The target was a DUF1508 domain-containing protein from Nocardia: MADHTRAKSGGRPYGPIRPEDATGGWELAGCPEEWWLIRNFGELDARIKATTPTTCSWWVGRSDGSLVREASVRSVDDAKAAAEAFVQNPNS

The starting nanobody, numbered sequentially along its chain, was: QLQLVESGGGLVQAGGSMRLSCAASGTSDIYSMGWHRQAPGKQRELVAYIFSRYTYYDDSVKGRFTISRDNTKNTVYLQMNSLKVEDTAVYYCNALTRWGFPKSYWGQGTQVTVSS

All structures and binding outcomes here were computed, and none was measured experimentally.

With Y54L+Y56D installed, the nanobody was predicted to be an inferior binder. In the starting design, these CDR2 tyrosines rested against target prolines, Tyr54 on Pro32 and Tyr56 on Pro19. Aromatic faces suit proline rings, so losing that packing was a plausible cause, although the variant had no reliable pose to inspect.

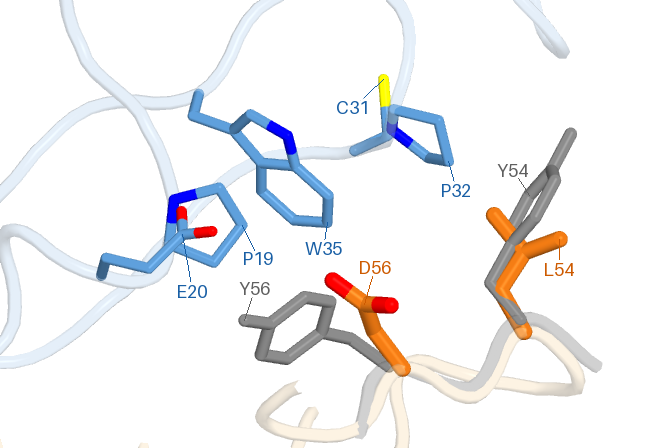
Y54L+Y56D overlaid on the earlier pose near target Pro19 and Pro32, with old side chains gray, new ones orange and target residues blue. In every panel, a dashed line is a polar contact in that particular model; the discussion ignores those that don't recur across predictions.

Y56K+S104Y versus the best design so far, still the start: predicted weaker. The binder lost the ring against target Pro19 and the small CDR3 serine that hydrogen-bonded to target Glu27. Tyrosine may have been too bulky at 104, but the new contacts were uncertain.

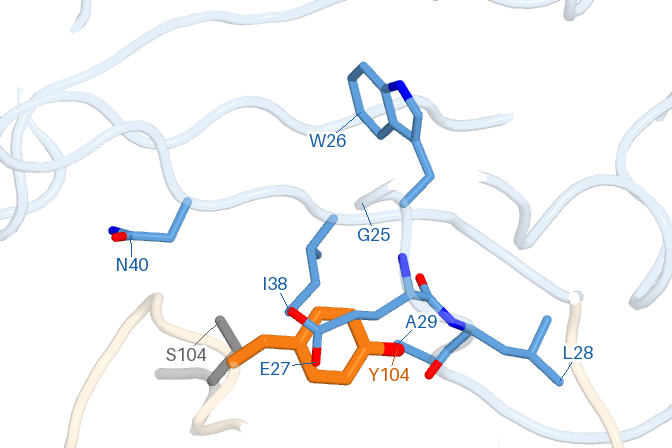
S104Y overlaid on the earlier pose near target Glu27, Ile38 and Asn40.

Introduced into the starting binder, F51L+K103R was a predicted setback. Phe51 in CDR2 had packed against target Cys31, and Lys103 in CDR3 had formed a salt bridge with target Asp45. The changes preserved hydrophobicity and positive charge respectively, and without a dependable pose the loss went unexplained.

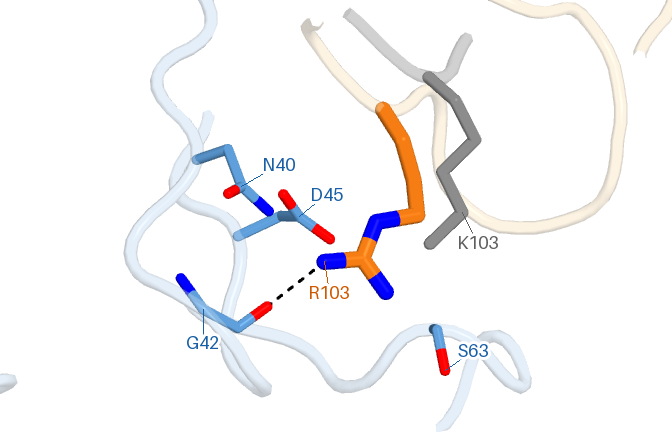
K103R beside target Asn40 and Asp45.

With F101K alone, the binder was expected to be poorer. Phe101 in CDR3 had lain against target Asp45, Arg47 and Trp59. The variant could not be placed reliably, but lysine probably lacked the flat surface this patch favored, and its charge may have been unwelcome near Arg47.

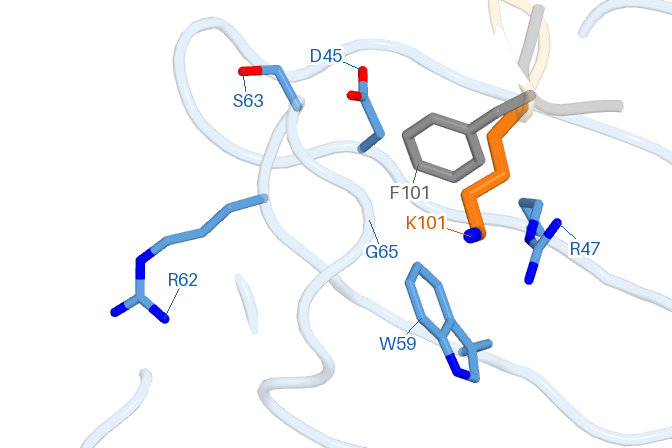
F101K overlaid on the earlier pose near target Asp45, Arg47 and Trp59.

Y56L+F101L came out weaker than the start in the prediction, with no settled pose. Leucines replaced the rings facing target Pro19 and the patch around target Arg47. Hydrophobicity alone apparently fell short at one or both sites.

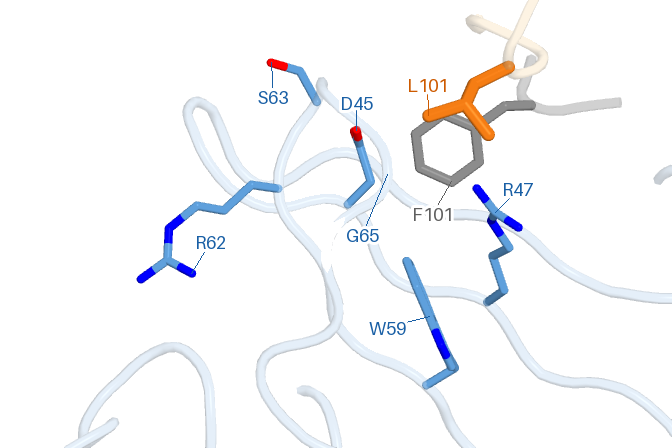
F101L beside target Asp45, Arg47 and Trp59.

Introduced into CDR1, Y31T was about neutral for predicted binding. Tyr31 had only grazed target Gly30, and threonine made no lasting contact, so there seemed little to lose in this background. The change was not kept.

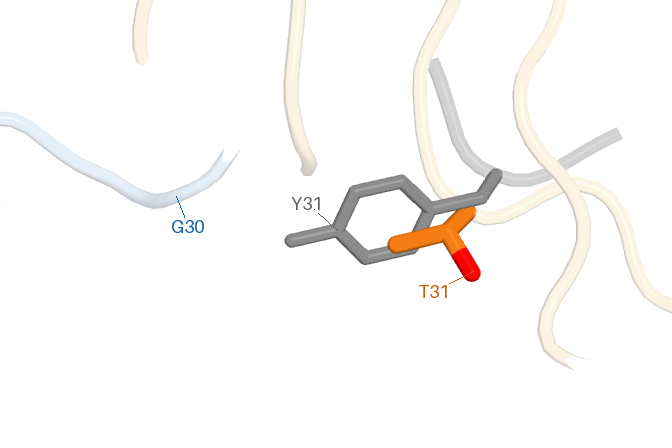
Y31T beside target Gly30.

With Y56L+D58K+S104N installed, the nanobody was modelled as an inferior binder. Its Asp58 in CDR2 had made no consistent contact, whereas Tyr56 and Ser104 had engaged target Pro19 and Glu27. That made those two the likelier suspects, though no trustworthy pose showed whether asparagine could take over serine's hydrogen bond.

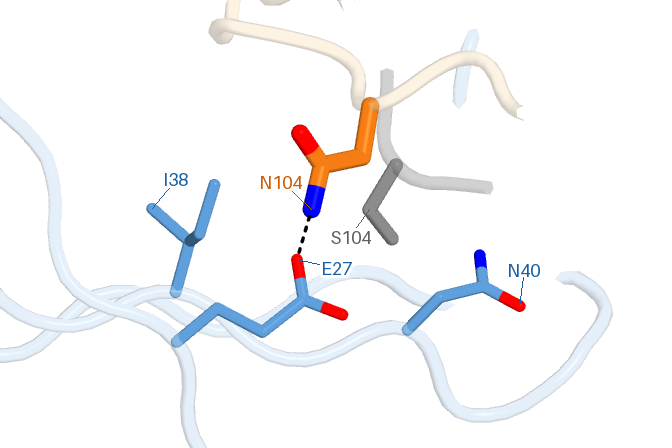
S104N beside target Glu27, Ile38 and Asn40.

N94A+S104R versus the start: weaker predicted binding. Both original CDR3 side chains had hydrogen-bonded to target Glu27. Alanine could not do so, and arginine, despite its complementary charge, may have been too long for the site. Where it would sit remained unclear.

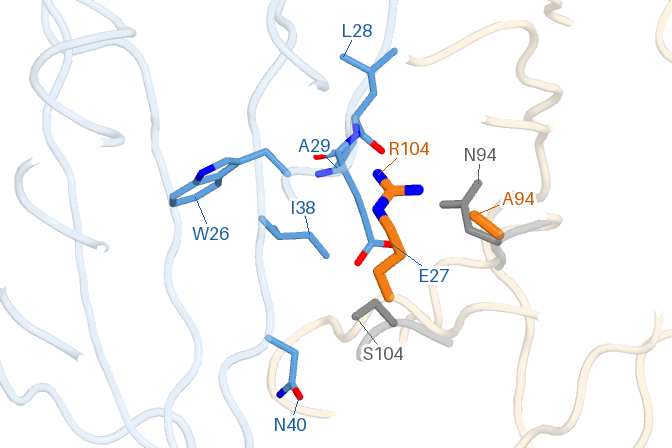
N94A+S104R overlaid on the earlier pose near target Glu27, Ile38 and Asn40.

Introduced into CDR2, Y49D+Y54H set predicted binding back and left the pose uncertain. Binder Tyr49 had packed against target Leu28 and Trp35 and hydrogen-bonded to the Gly30 backbone. Aspartate presumably gave up that packing and put a negative charge near target Glu27, while histidine offered target Pro32 a smaller ring.

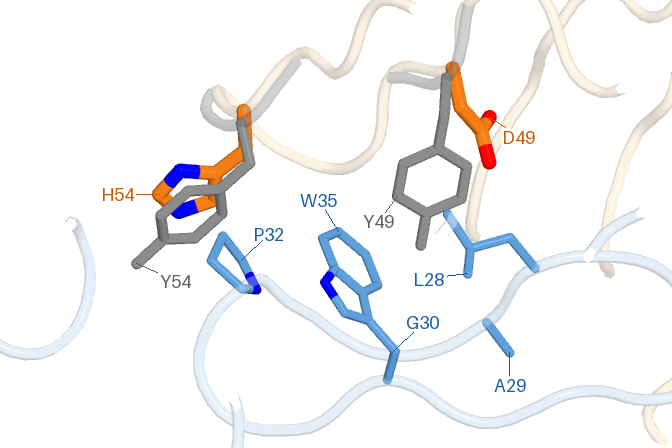
Y49D+Y54H overlaid on the earlier pose near target Leu28, Gly30, Pro32 and Trp35.

With Y49K+K103R installed, the nanobody was predicted to be a superior binder, and it became the best design so far. Lys49 gave up tyrosine's contacts with target Gly30 and Trp35, but still packed against Leu28, hydrogen-bonded to its backbone and formed a salt bridge with Glu27. Arg103 retained the salt bridge to target Asp45 and added packing against Asn40.

Target Glu27 also traded hydrogen bonds from binder Asn94 and Ser104 for one from framework His36, and binder Phe51 and Phe101 reached target Trp35 and Ile38 respectively. Pairing a positive charge with Glu27 could explain the contrast with Y49D, but none of these changes was tried alone.

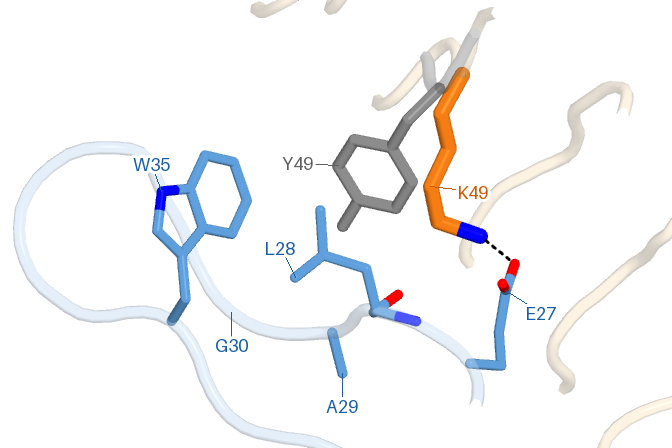
Y49K beside target Glu27, Leu28, Gly30 and Trp35.

Introduced into this new binder, Y31H+F51R+L96I was a large predicted setback. In the parent, Tyr31 hydrogen-bonded to the target's Gly30 backbone, Phe51 met target Trp35, and Leu96 in CDR3 lay over target Glu27, Ala29 and Ile38. A shorter donor, a charge in place of a ring and altered branching could each have hurt, and no clear pose emerged to separate them.

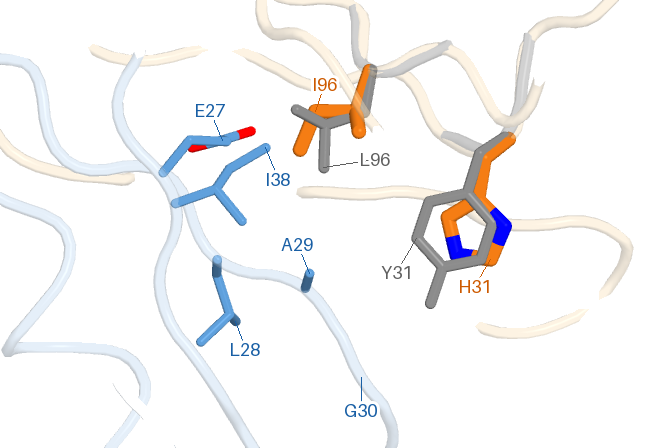
Y31H+L96I overlaid on the earlier pose near target Glu27, Ala29, Gly30 and Ile38.

With Y31T+F101L+R103Y, the binder was expected to be far inferior, and its placement was unreliable. Threonine was probably too short to reach target Gly30, leucine lacked the ring that had met target Ile38, Asp45, Arg47 and Trp59, and tyrosine could not form a salt bridge with Asp45.

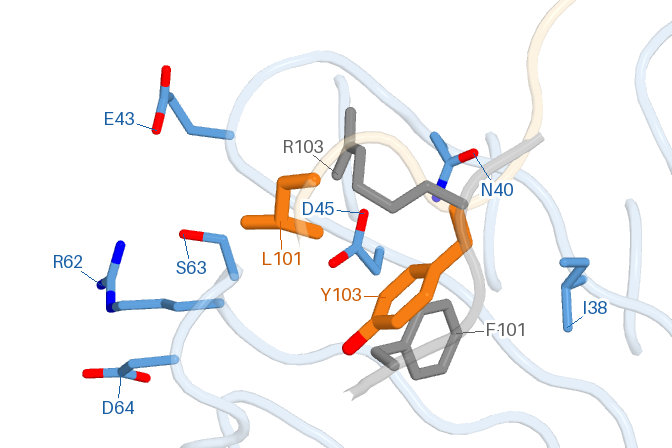
F101L+R103Y overlaid on the earlier pose near target Ile38, Asn40 and Asp45.

Y31F versus the best design so far: predicted far weaker, with no convincing pose. The change removed only a hydroxyl, which pointed to the hydrogen bond with the target's Gly30 backbone. Y31T had been tolerated when Tyr31 merely brushed the target, so the position seemed to matter once that bond had formed.

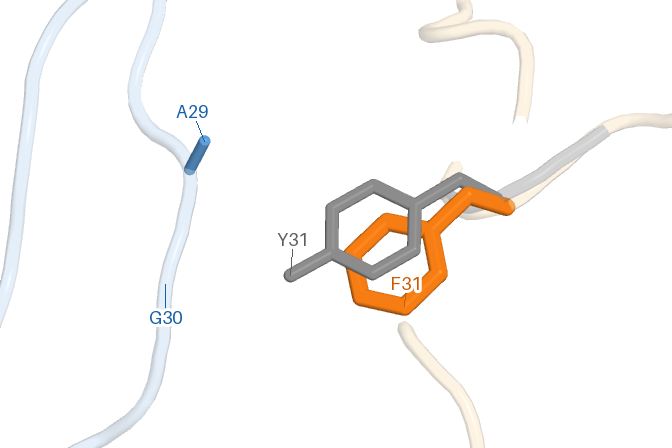
Y31F overlaid on the earlier pose near target Ala29 and Gly30.

Introduced together, K49Y+W99Q+P102F improved predicted binding, and all three changes were carried forward. The restored Tyr49 exchanged the salt bridge with target Glu27 for packing across Leu28, Ala29, Gly30 and Trp35 and a hydrogen bond to the Gly30 backbone. In CDR3, Phe102 kept proline's contact with target Trp36 and added a hydrogen bond from its own backbone to target Asn40. Gln99 just skimmed target Ser63, where tryptophan had made no stable contact.

The pose shifted, bringing binder Phe51 and Tyr54 against target Cys31 and costing framework His36, Gln43 and Arg44 their hydrogen bonds to target Glu27, Thr23 and Gly24. The gain may have reflected a better overall fit and could not be assigned to one change.

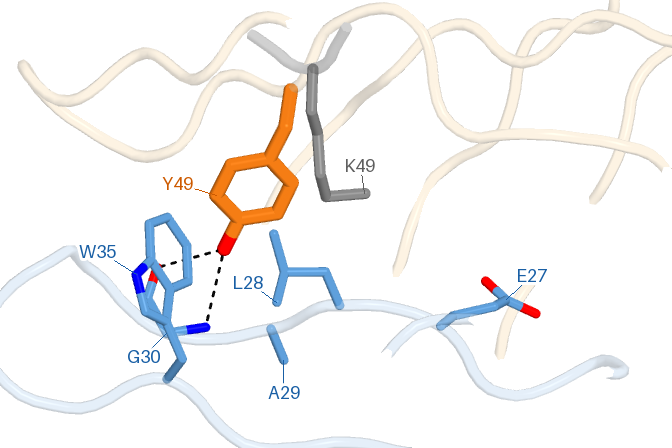
K49Y beside target Glu27, Leu28, Ala29, Gly30 and Trp35.

With S104G installed, the binder was predicted to be superior, and the change was kept. In the parent, Ser104 had hydrogen-bonded to target Glu27 and, through its backbone, to Asn40. Glycine only lightly touched these residues and target Ile38, so local contacts did not explain the gain.

Elsewhere, binder His36 settled against target Ala22 and Gln43 regained its bond to target Thr23, while Phe51 left target Gly30 and Cys31 and Phe101 left target Asp45. Extra room or flexibility may have let the framework seat better. That would fit the poorer predictions with tyrosine, asparagine and arginine at 104, although each came with other changes.

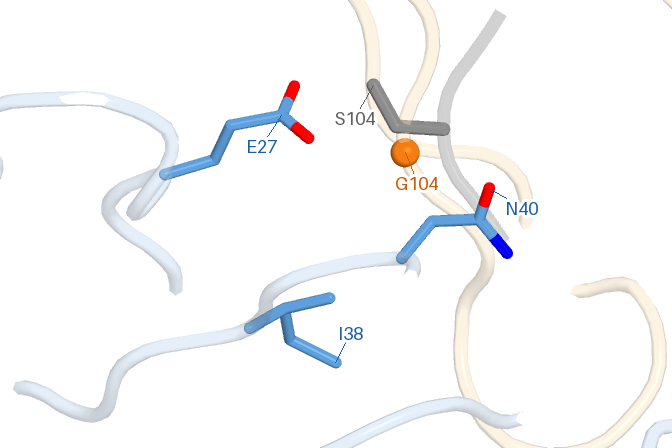
S104G beside target Glu27, Ile38 and Asn40.

Y54I+G100H+F101I versus the best design so far: much weaker computed binding, with no well-defined pose. Isoleucines replaced the rings of Tyr54, against target Cys31 and Pro32, and Phe101, against target Arg47 and Gly65. Binder Gly100 had no persistent contact, but histidine there might have restricted the CDR3 loop.

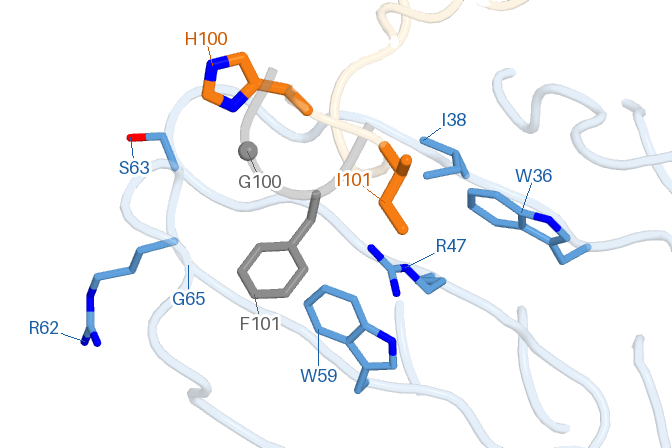
G100H+F101I overlaid on the earlier pose near target Arg47, Trp59 and Gly65.

The best design overall carried W99Q+P102F+K103R+S104G, had a confidently modelled interface and was predicted to bind far better than the start: QLQLVESGGGLVQAGGSMRLSCAASGTSDIYSMGWHRQAPGKQRELVAYIFSRYTYYDDSVKGRFTISRDNTKNTVYLQMNSLKVEDTAVYYCNALTRQGFFRGYWGQGTQVTVSS

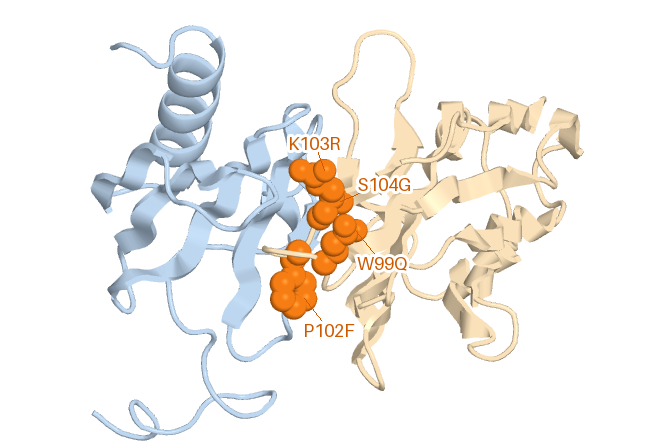
The final complex, with the target pale blue, the binder pale orange and side chains that differ from the start as orange spheres.

For this target, the predictions favored broad aromatic packing anchored by a few polar contacts. In CDR2, that meant Tyr49 against target Leu28, Ala29 and Trp35, with Tyr54 and Tyr56 against target Pro32 and Pro19, though lysine also served at 49 in one background. In CDR3, it meant Phe101 against target Arg47, Phe102 against target Trp36 and Ile38, and the aliphatic Leu96 over target Ala29 and Ile38.

The favored polar anchors were the binder's Tyr31 hydroxyl for the target's Gly30 backbone, a donor such as Asn94 for target Glu27, and a positive side chain at 103 for target Asp45. Framework Gln43, Arg44 and Leu46 held the target's Ala22 to Gly24 loop, Trp106 covered target Gly25 and Glu27, and glycine was preferred at 104.

The clearest things to avoid, according to the predictions, were lysine at 101 and removing the Tyr31 hydroxyl once it was bonded. Combined changes also argued, less directly, against aliphatic replacements for the rings at 51, 54, 56 and 101, an acid at 49, an uncharged residue at 103 and bulk at 104.